Design review of a nanobody against a Sanguibacter tautomerase

Target, a tautomerase enzyme from Sanguibacter: MGQLIVHGRRSQWLDQRTELSDVLHEALVDAWQYPVEKRFQRFVWLDDDDLVAPQRGPRYLVVQVVAFAGRSQPARRELIRQLYVRVCGRFDLPLDDLEIVIIESPRDSWGIRGVSGDELTLGYTVDL

Starting nanobody: QVQLQESGGGLVQAGGSLRLSCAASGFTSDDNYDGWYRQAPGKEREFVAWISVNGKTDYADSVKGRFTISRDNAKNTVYLQMNSLKPEDTAVYYCARIEFTRRGGRQYWGQGTQVTVSS

Here is the predicted structure of the unmutated complex.
């Protein structure tokens, strides 16, 4: 499972959400060989006063990747690097204006399709 | 001292081709992403293409199918093959590198090379 939660200023990003969605998914598909059809993303657009980051620019983004545990450190590094290159490149975003966290949880701590995640058979590889 | 040096720009008729080169020197890390950006007069700089050290690539929609990025690691050189050029491809083309280091990521730029596509 790979769910993205994206925080940014509504005033800066609302009109670019569709392209940002595509760019983020391309990174996940490429870095983790993630199934192209499994796009799960939430965009949490904040009013300017609700995002406090005075040492960052106005287009500052935080990307949280909530995923099954089990991917190697090189696999996690590759996703982080691809997110930086693709997002910062496509949107001309300074590297300091993107922060990324991968939040891993064991499969048996997920509820998916009405069952515990350990009860599922997956059609893709997690342990990259 | 690190350097990125572009070459291969020039004047070309629409439908023609050019090959840009970007020679990298002075870098000590092999963990790099290289790319091409372009800037037309009065416009913001825009992404064209990138390539990772392991050869993964990405392209702006406006150039897909016409431009190809490649790398010769032995020469520390990145190329942009530009085919089927259009007048709207006219811009200064910049080579860029993101170097991943233990102190953080650093982005470097070349001086740029002019590409002019006449109709």

The site is a helical surface where charged target residues, including R81, R86 and R90, surround the nonpolar V85 and the small G89, with L95 in an adjoining loop. The nanobody meets it with all three CDR loops and part of its framework. Structures and binding effects here are a model's predictions, presumably reasonable but never measured. Numbering is sequential along each chain, and residues belong to the binder unless assigned to the target. Each variant is built from the parent, the best design so far.

The first variant pairs I98T and G104R in CDR3, and it improves predicted affinity. Threonine keeps isoleucine's contact with target V85 but gives up target L95, while arginine forms a salt bridge to target D96 where glycine has no steady partner. Elsewhere, W50 leaves target V85 and K56 loses its salt bridge to target E78. The new charge pair may outweigh these losses, though neither replacement is tested alone. Both carry forward.

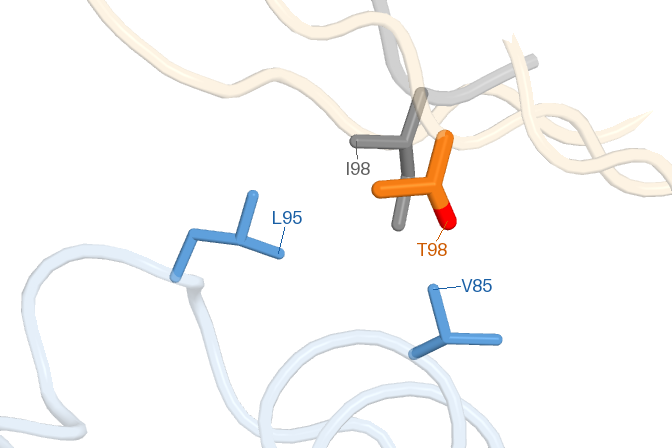
I98T beside target V85 and L95, with the old side chain gray, the new one orange and target residues blue. Throughout, dashed lines are the polar contacts of just the one model drawn; the text counts only contacts that most of the models share.

With D31E and Y33G in CDR1, plus T98A, the nanobody is predicted to be a far poorer binder than the parent. In the parent, D31 pairs with target R81, T98 touches target V85, and Y33 lies against both of those target residues while hydrogen bonding to target E78. The variant has no reliable placement. Stripping side chains from the middle of the interface is a plausible cause.

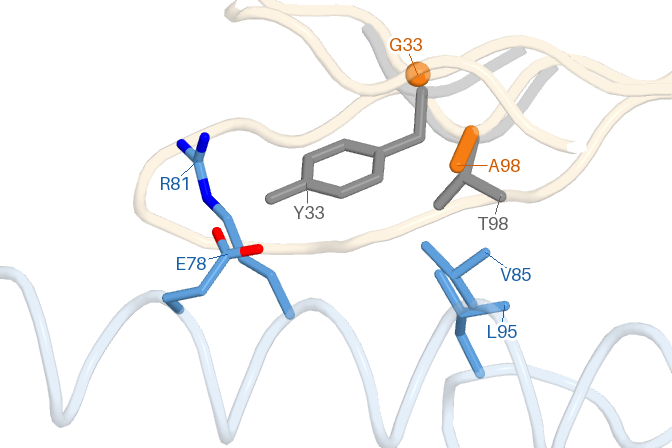
Y33G and T98A overlaid on the parent's pose, with target E78, R81, V85 and L95.

The Y33V variant is expected to be much the weaker binder. It adopts a different pose, with valine against target G89 and none of tyrosine's contacts. A short, branched side chain apparently cannot cover the surface that the ring spans.

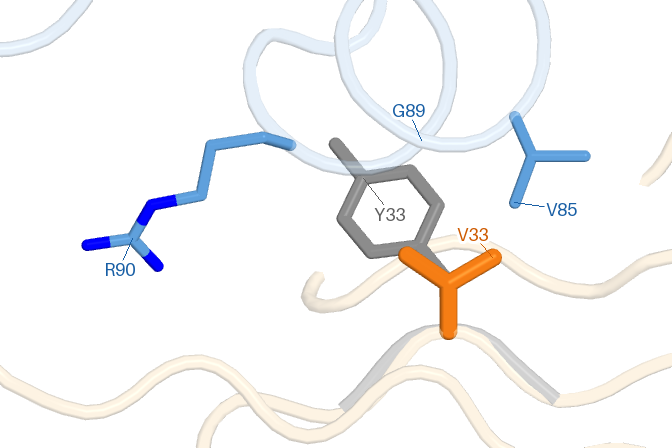
Y33V with target V85, G89 and R90, the parent overlaid on the new pose.

In CDR3, F100Y, R104K and Q107V together sharply reduce modelled binding. The parent rests F100 on target R81 and V85, pairs R104 with target D96, and sets Q107 against target L95. Although the ring and the positive charge survive, no dependable pose emerges, and the blame cannot be apportioned.

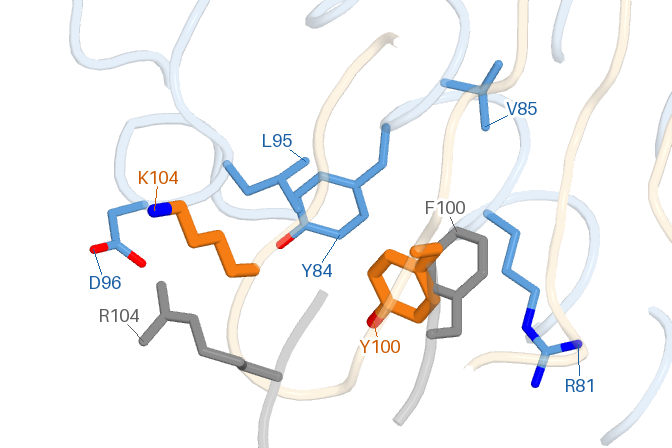
F100Y and R104K near target R81, Y84, V85, L95 and D96.

Y33N greatly weakens predicted affinity, leaving the binder's position uncertain. Asparagine can hydrogen bond, but it probably lacks both the reach to target E78 and the broad face that tyrosine presents to target R81 and V85.

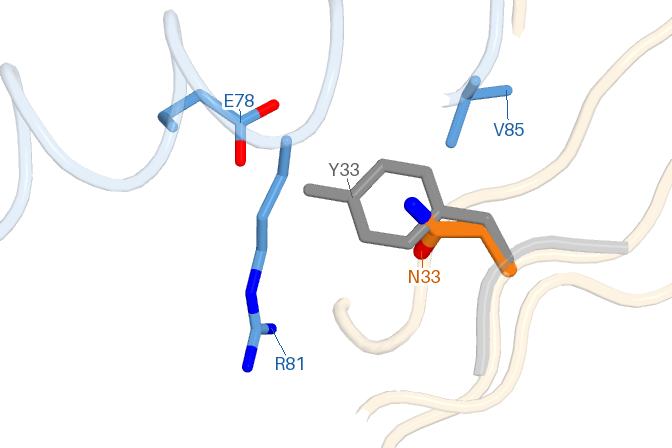
Y33N overlaid on the parent's pose, with target E78, R81 and V85.

D58W in CDR2, combined with F100Y, gives a far poorer predicted binder than the parent. D58 sits near the like charge of target D30 but forms a salt bridge with target R86. Tryptophan removes attraction and repulsion alike and brings bulk into a charged patch. With no trustworthy pose, either replacement could be responsible.

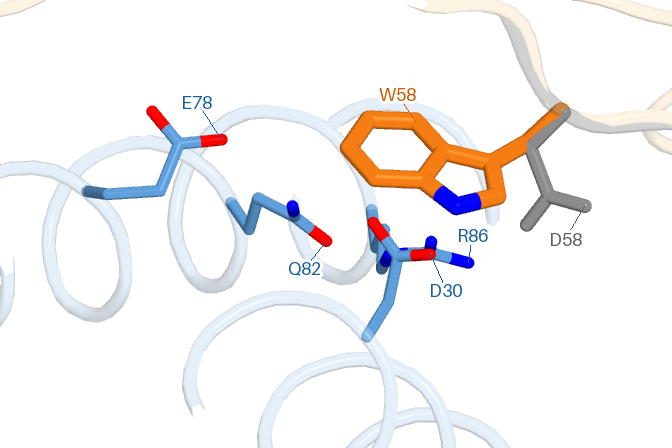
D58W overlaid on the parent's pose, with target D30, E78, Q82 and R86.

The variant carrying Y33H, R104G and G105T is computed to be far weaker and cannot be placed reliably. Histidine offers a smaller, more polar ring to target V85, and glycine cannot pair with target D96. Threonine adds a branched side chain where G105 only grazes target L95. Any of these could contribute.

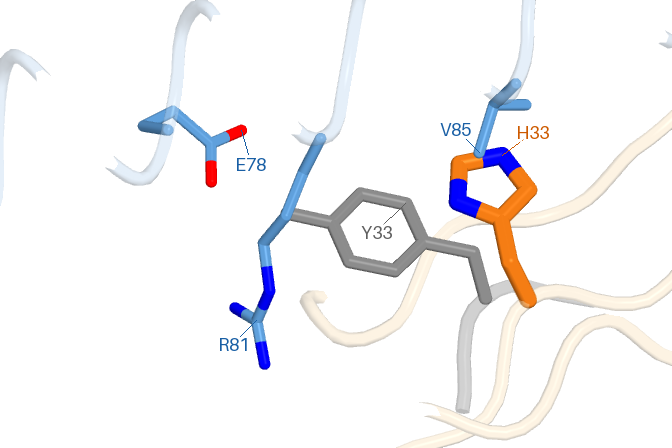
Y33H beside target E78, R81 and V85.

On its own, Y33F reduces predicted binding. Phenylalanine still lies against target V85 but loses the hydrogen bond to target E78 and the contact with target R81. The penalty is milder than with valine or asparagine, suggesting that both ring and hydroxyl matter in this pose.

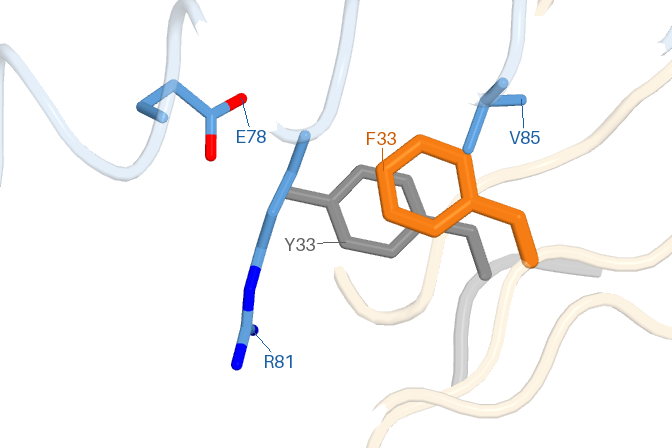
Y33F beside target E78, R81 and V85.

Combining Y33F, D58N and F100G greatly weakens expected affinity, and no pose is convincing. Beyond the missing hydroxyl, the variant lacks the charge that pairs with target R86 and the CDR3 ring that covers target R81 and V85. The drop exceeds that of Y33F alone, so one or both of the other replacements probably add harm.

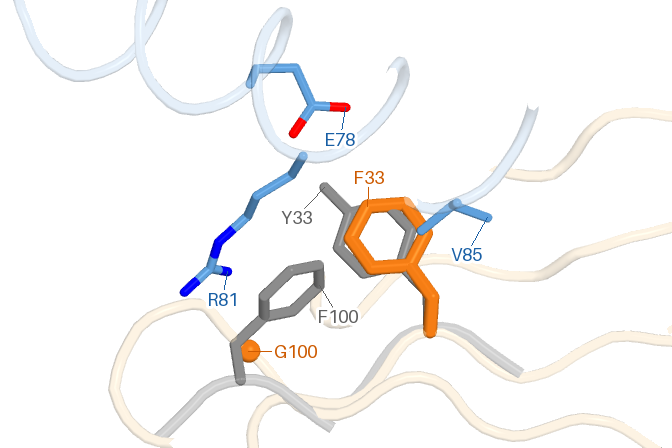
Y33F and F100G overlaid on the parent's pose, with target E78, R81 and V85.

F100M likely makes a far poorer binder than the parent, with no settled pose in the prediction. Methionine is hydrophobic but flexible, and it lacks the flat face that phenylalanine offers target R81 and V85. Nonpolar character alone seems insufficient here.

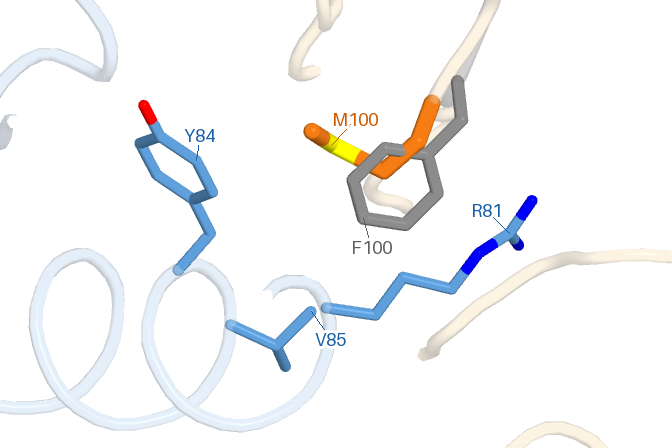
F100M beside target R81, Y84 and V85.

The T98A and F100Q variant is predicted to be much the weaker binder, again without a reliable placement. Alanine shortens a side chain that touches target V85, and glutamine puts a polar amide in place of the neighbouring ring. Both plausibly thin the packing over the same patch.

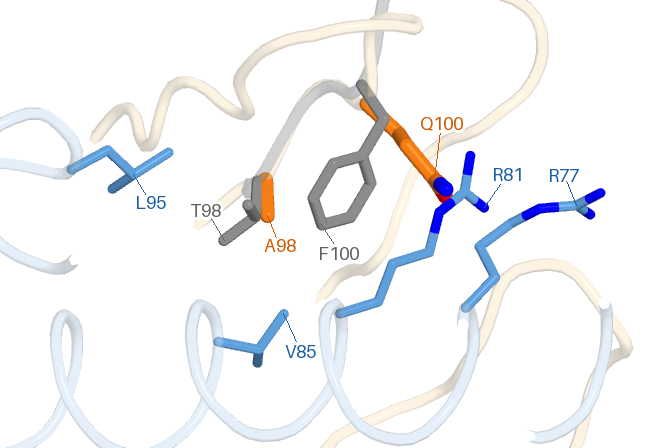
F100Q and T98A overlaid on the parent's pose, with target R77, R81, V85 and L95.

In CDR2, V53T boosts modelled binding and is carried forward. Threonine has nearly valine's shape, with a hydroxyl in place of a methyl group, and both merely brush target R81. Elsewhere, Y33 gains packing against target E78 and F100 loses touch with target V85. These contacts do not clearly explain the gain.

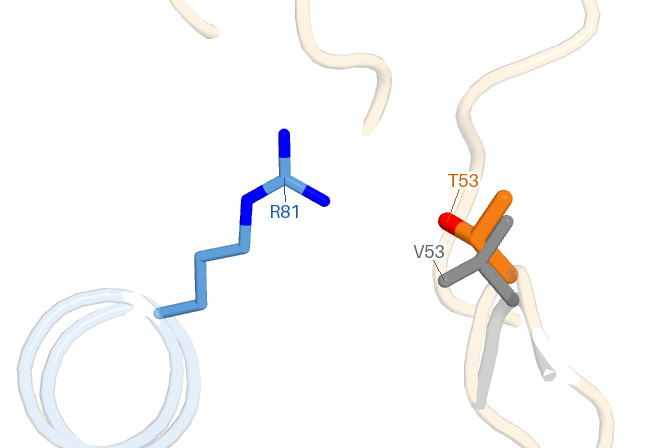
V53T beside target R81.

T53Y with F100Y greatly weakens predicted affinity and leaves the pose unresolved. One replacement puts a large ring at the edge of target R81, and the other adds a hydroxyl to the ring resting on it. Every variant containing F100Y fares badly, which makes it suspect, but it is never tested alone.

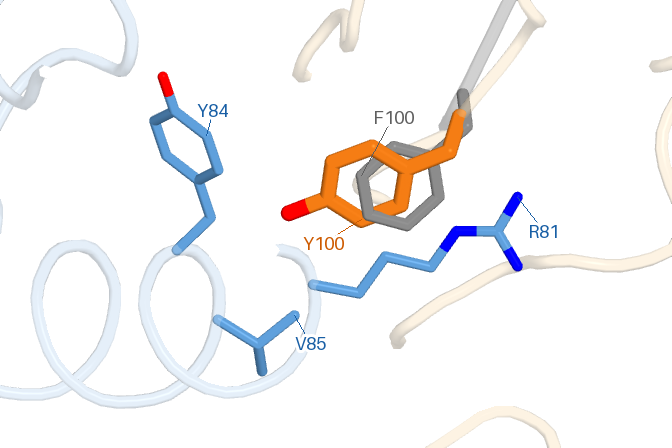
F100Y beside target R81, Y84 and V85.

S52L in CDR2 is expected to give a poorer binder than the parent. Serine has no steady contact, whereas leucine reaches target V85, and the pose shifts. Framework Y37 moves its hydrogen bond from the backbone of target V85 to that of target G89, and F47 settles against target G89 and R90. However, Y33 loses its hydrogen bond and packing with target E78, a cost that may exceed the gains.

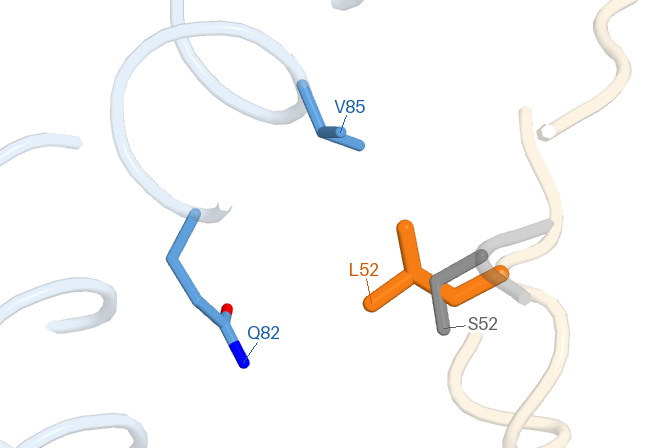
S52L with target Q82 and V85, the parent overlaid on the new pose.

The variant combining N32I, S52L and Q107R is predicted to be the stronger binder, and all three carry forward. Position 32 in CDR1 has no steady contact before or after. Leucine again meets target V85, the pose shifts, and Y33 trades target E78 and R81 for a hydrogen bond to the backbone of target V85. Where Q107 touches target L95, arginine forms a salt bridge with target D92 and hydrogen bonds to the backbone of target C88. Y37 also packs against target D92 and bonds to the backbone of target G89. Since S52L alone is unfavorable, R107 plausibly anchors the shifted pose, though an indirect effect of I32 cannot be excluded.

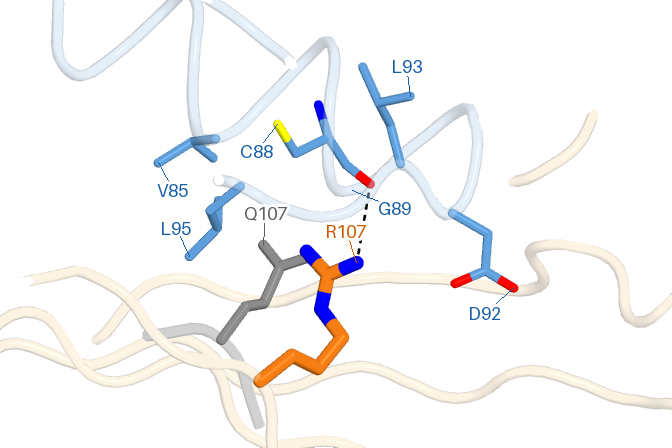
Q107R among target V85, C88, G89, D92, L93 and L95.

In this new parent, G105M sharply reduces computed binding. Glycine only skims target L95, while methionine lies against target Y84. Contacts appear elsewhere, including W50 with target R86, but Y33 loses its backbone hydrogen bond to target V85, D61 its salt bridge to target R90, and T98 its contact with target L95. The added bulk, or the loss of glycine's flexibility, may unseat these interactions.

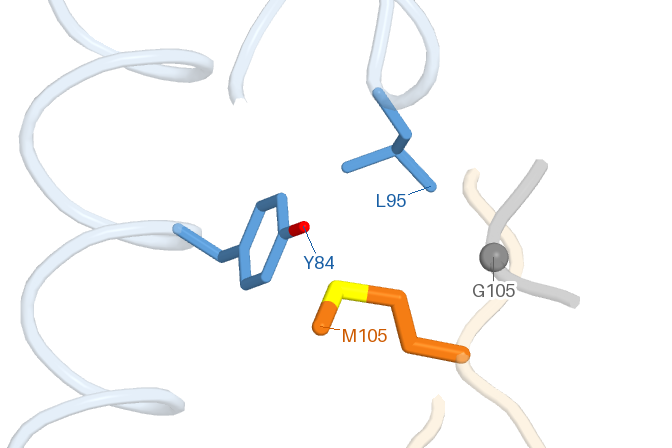
G105M beside target Y84 and L95.

The best design overall carries N32I, S52L, V53T, I98T, G104R and Q107R, and is predicted to bind far better than the start, with a confidently modelled interface.

Its sequence: QVQLQESGGGLVQAGGSLRLSCAASGFTSDDIYDGWYRQAPGKEREFVAWILTNGKTDYADSVKGRFTISRDNAKNTVYLQMNSLKPEDTAVYYCARTEFTRRRGRRYWGQGTQVTVSS

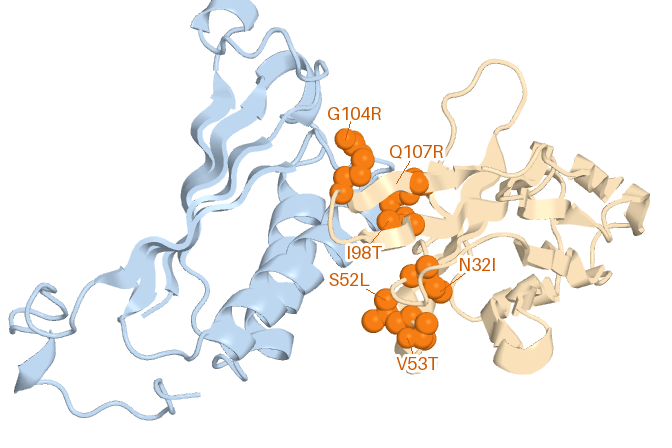
The final complex, with the target pale blue, the binder pale orange and side chains that differ from the start as orange spheres.

The predictions favor an aromatic and nonpolar centre over the target helix. Tyrosine at 33 covers target V85 alongside W50 and L52, phenylalanine at 100 rests on target R81, and Y37 and F47 meet target G89. Threonine suits position 53 and, at 98, touches target L95. Around this centre, the favored design matches charges: D31 faces target R81, D58 and D61 face target R90, K56 faces target D30, and R45, R107 and R104 engage the acidic loop at target D92 and D96.

The same predictions argue against replacing Y33 or F100, even with similar residues, and against bulk at 105. They support leucine at 52 only in the company of I32 and R107. An added hydrophobic contact appears to be a poor trade when it displaces hydrogen bonds or salt bridges without adequate substitutes.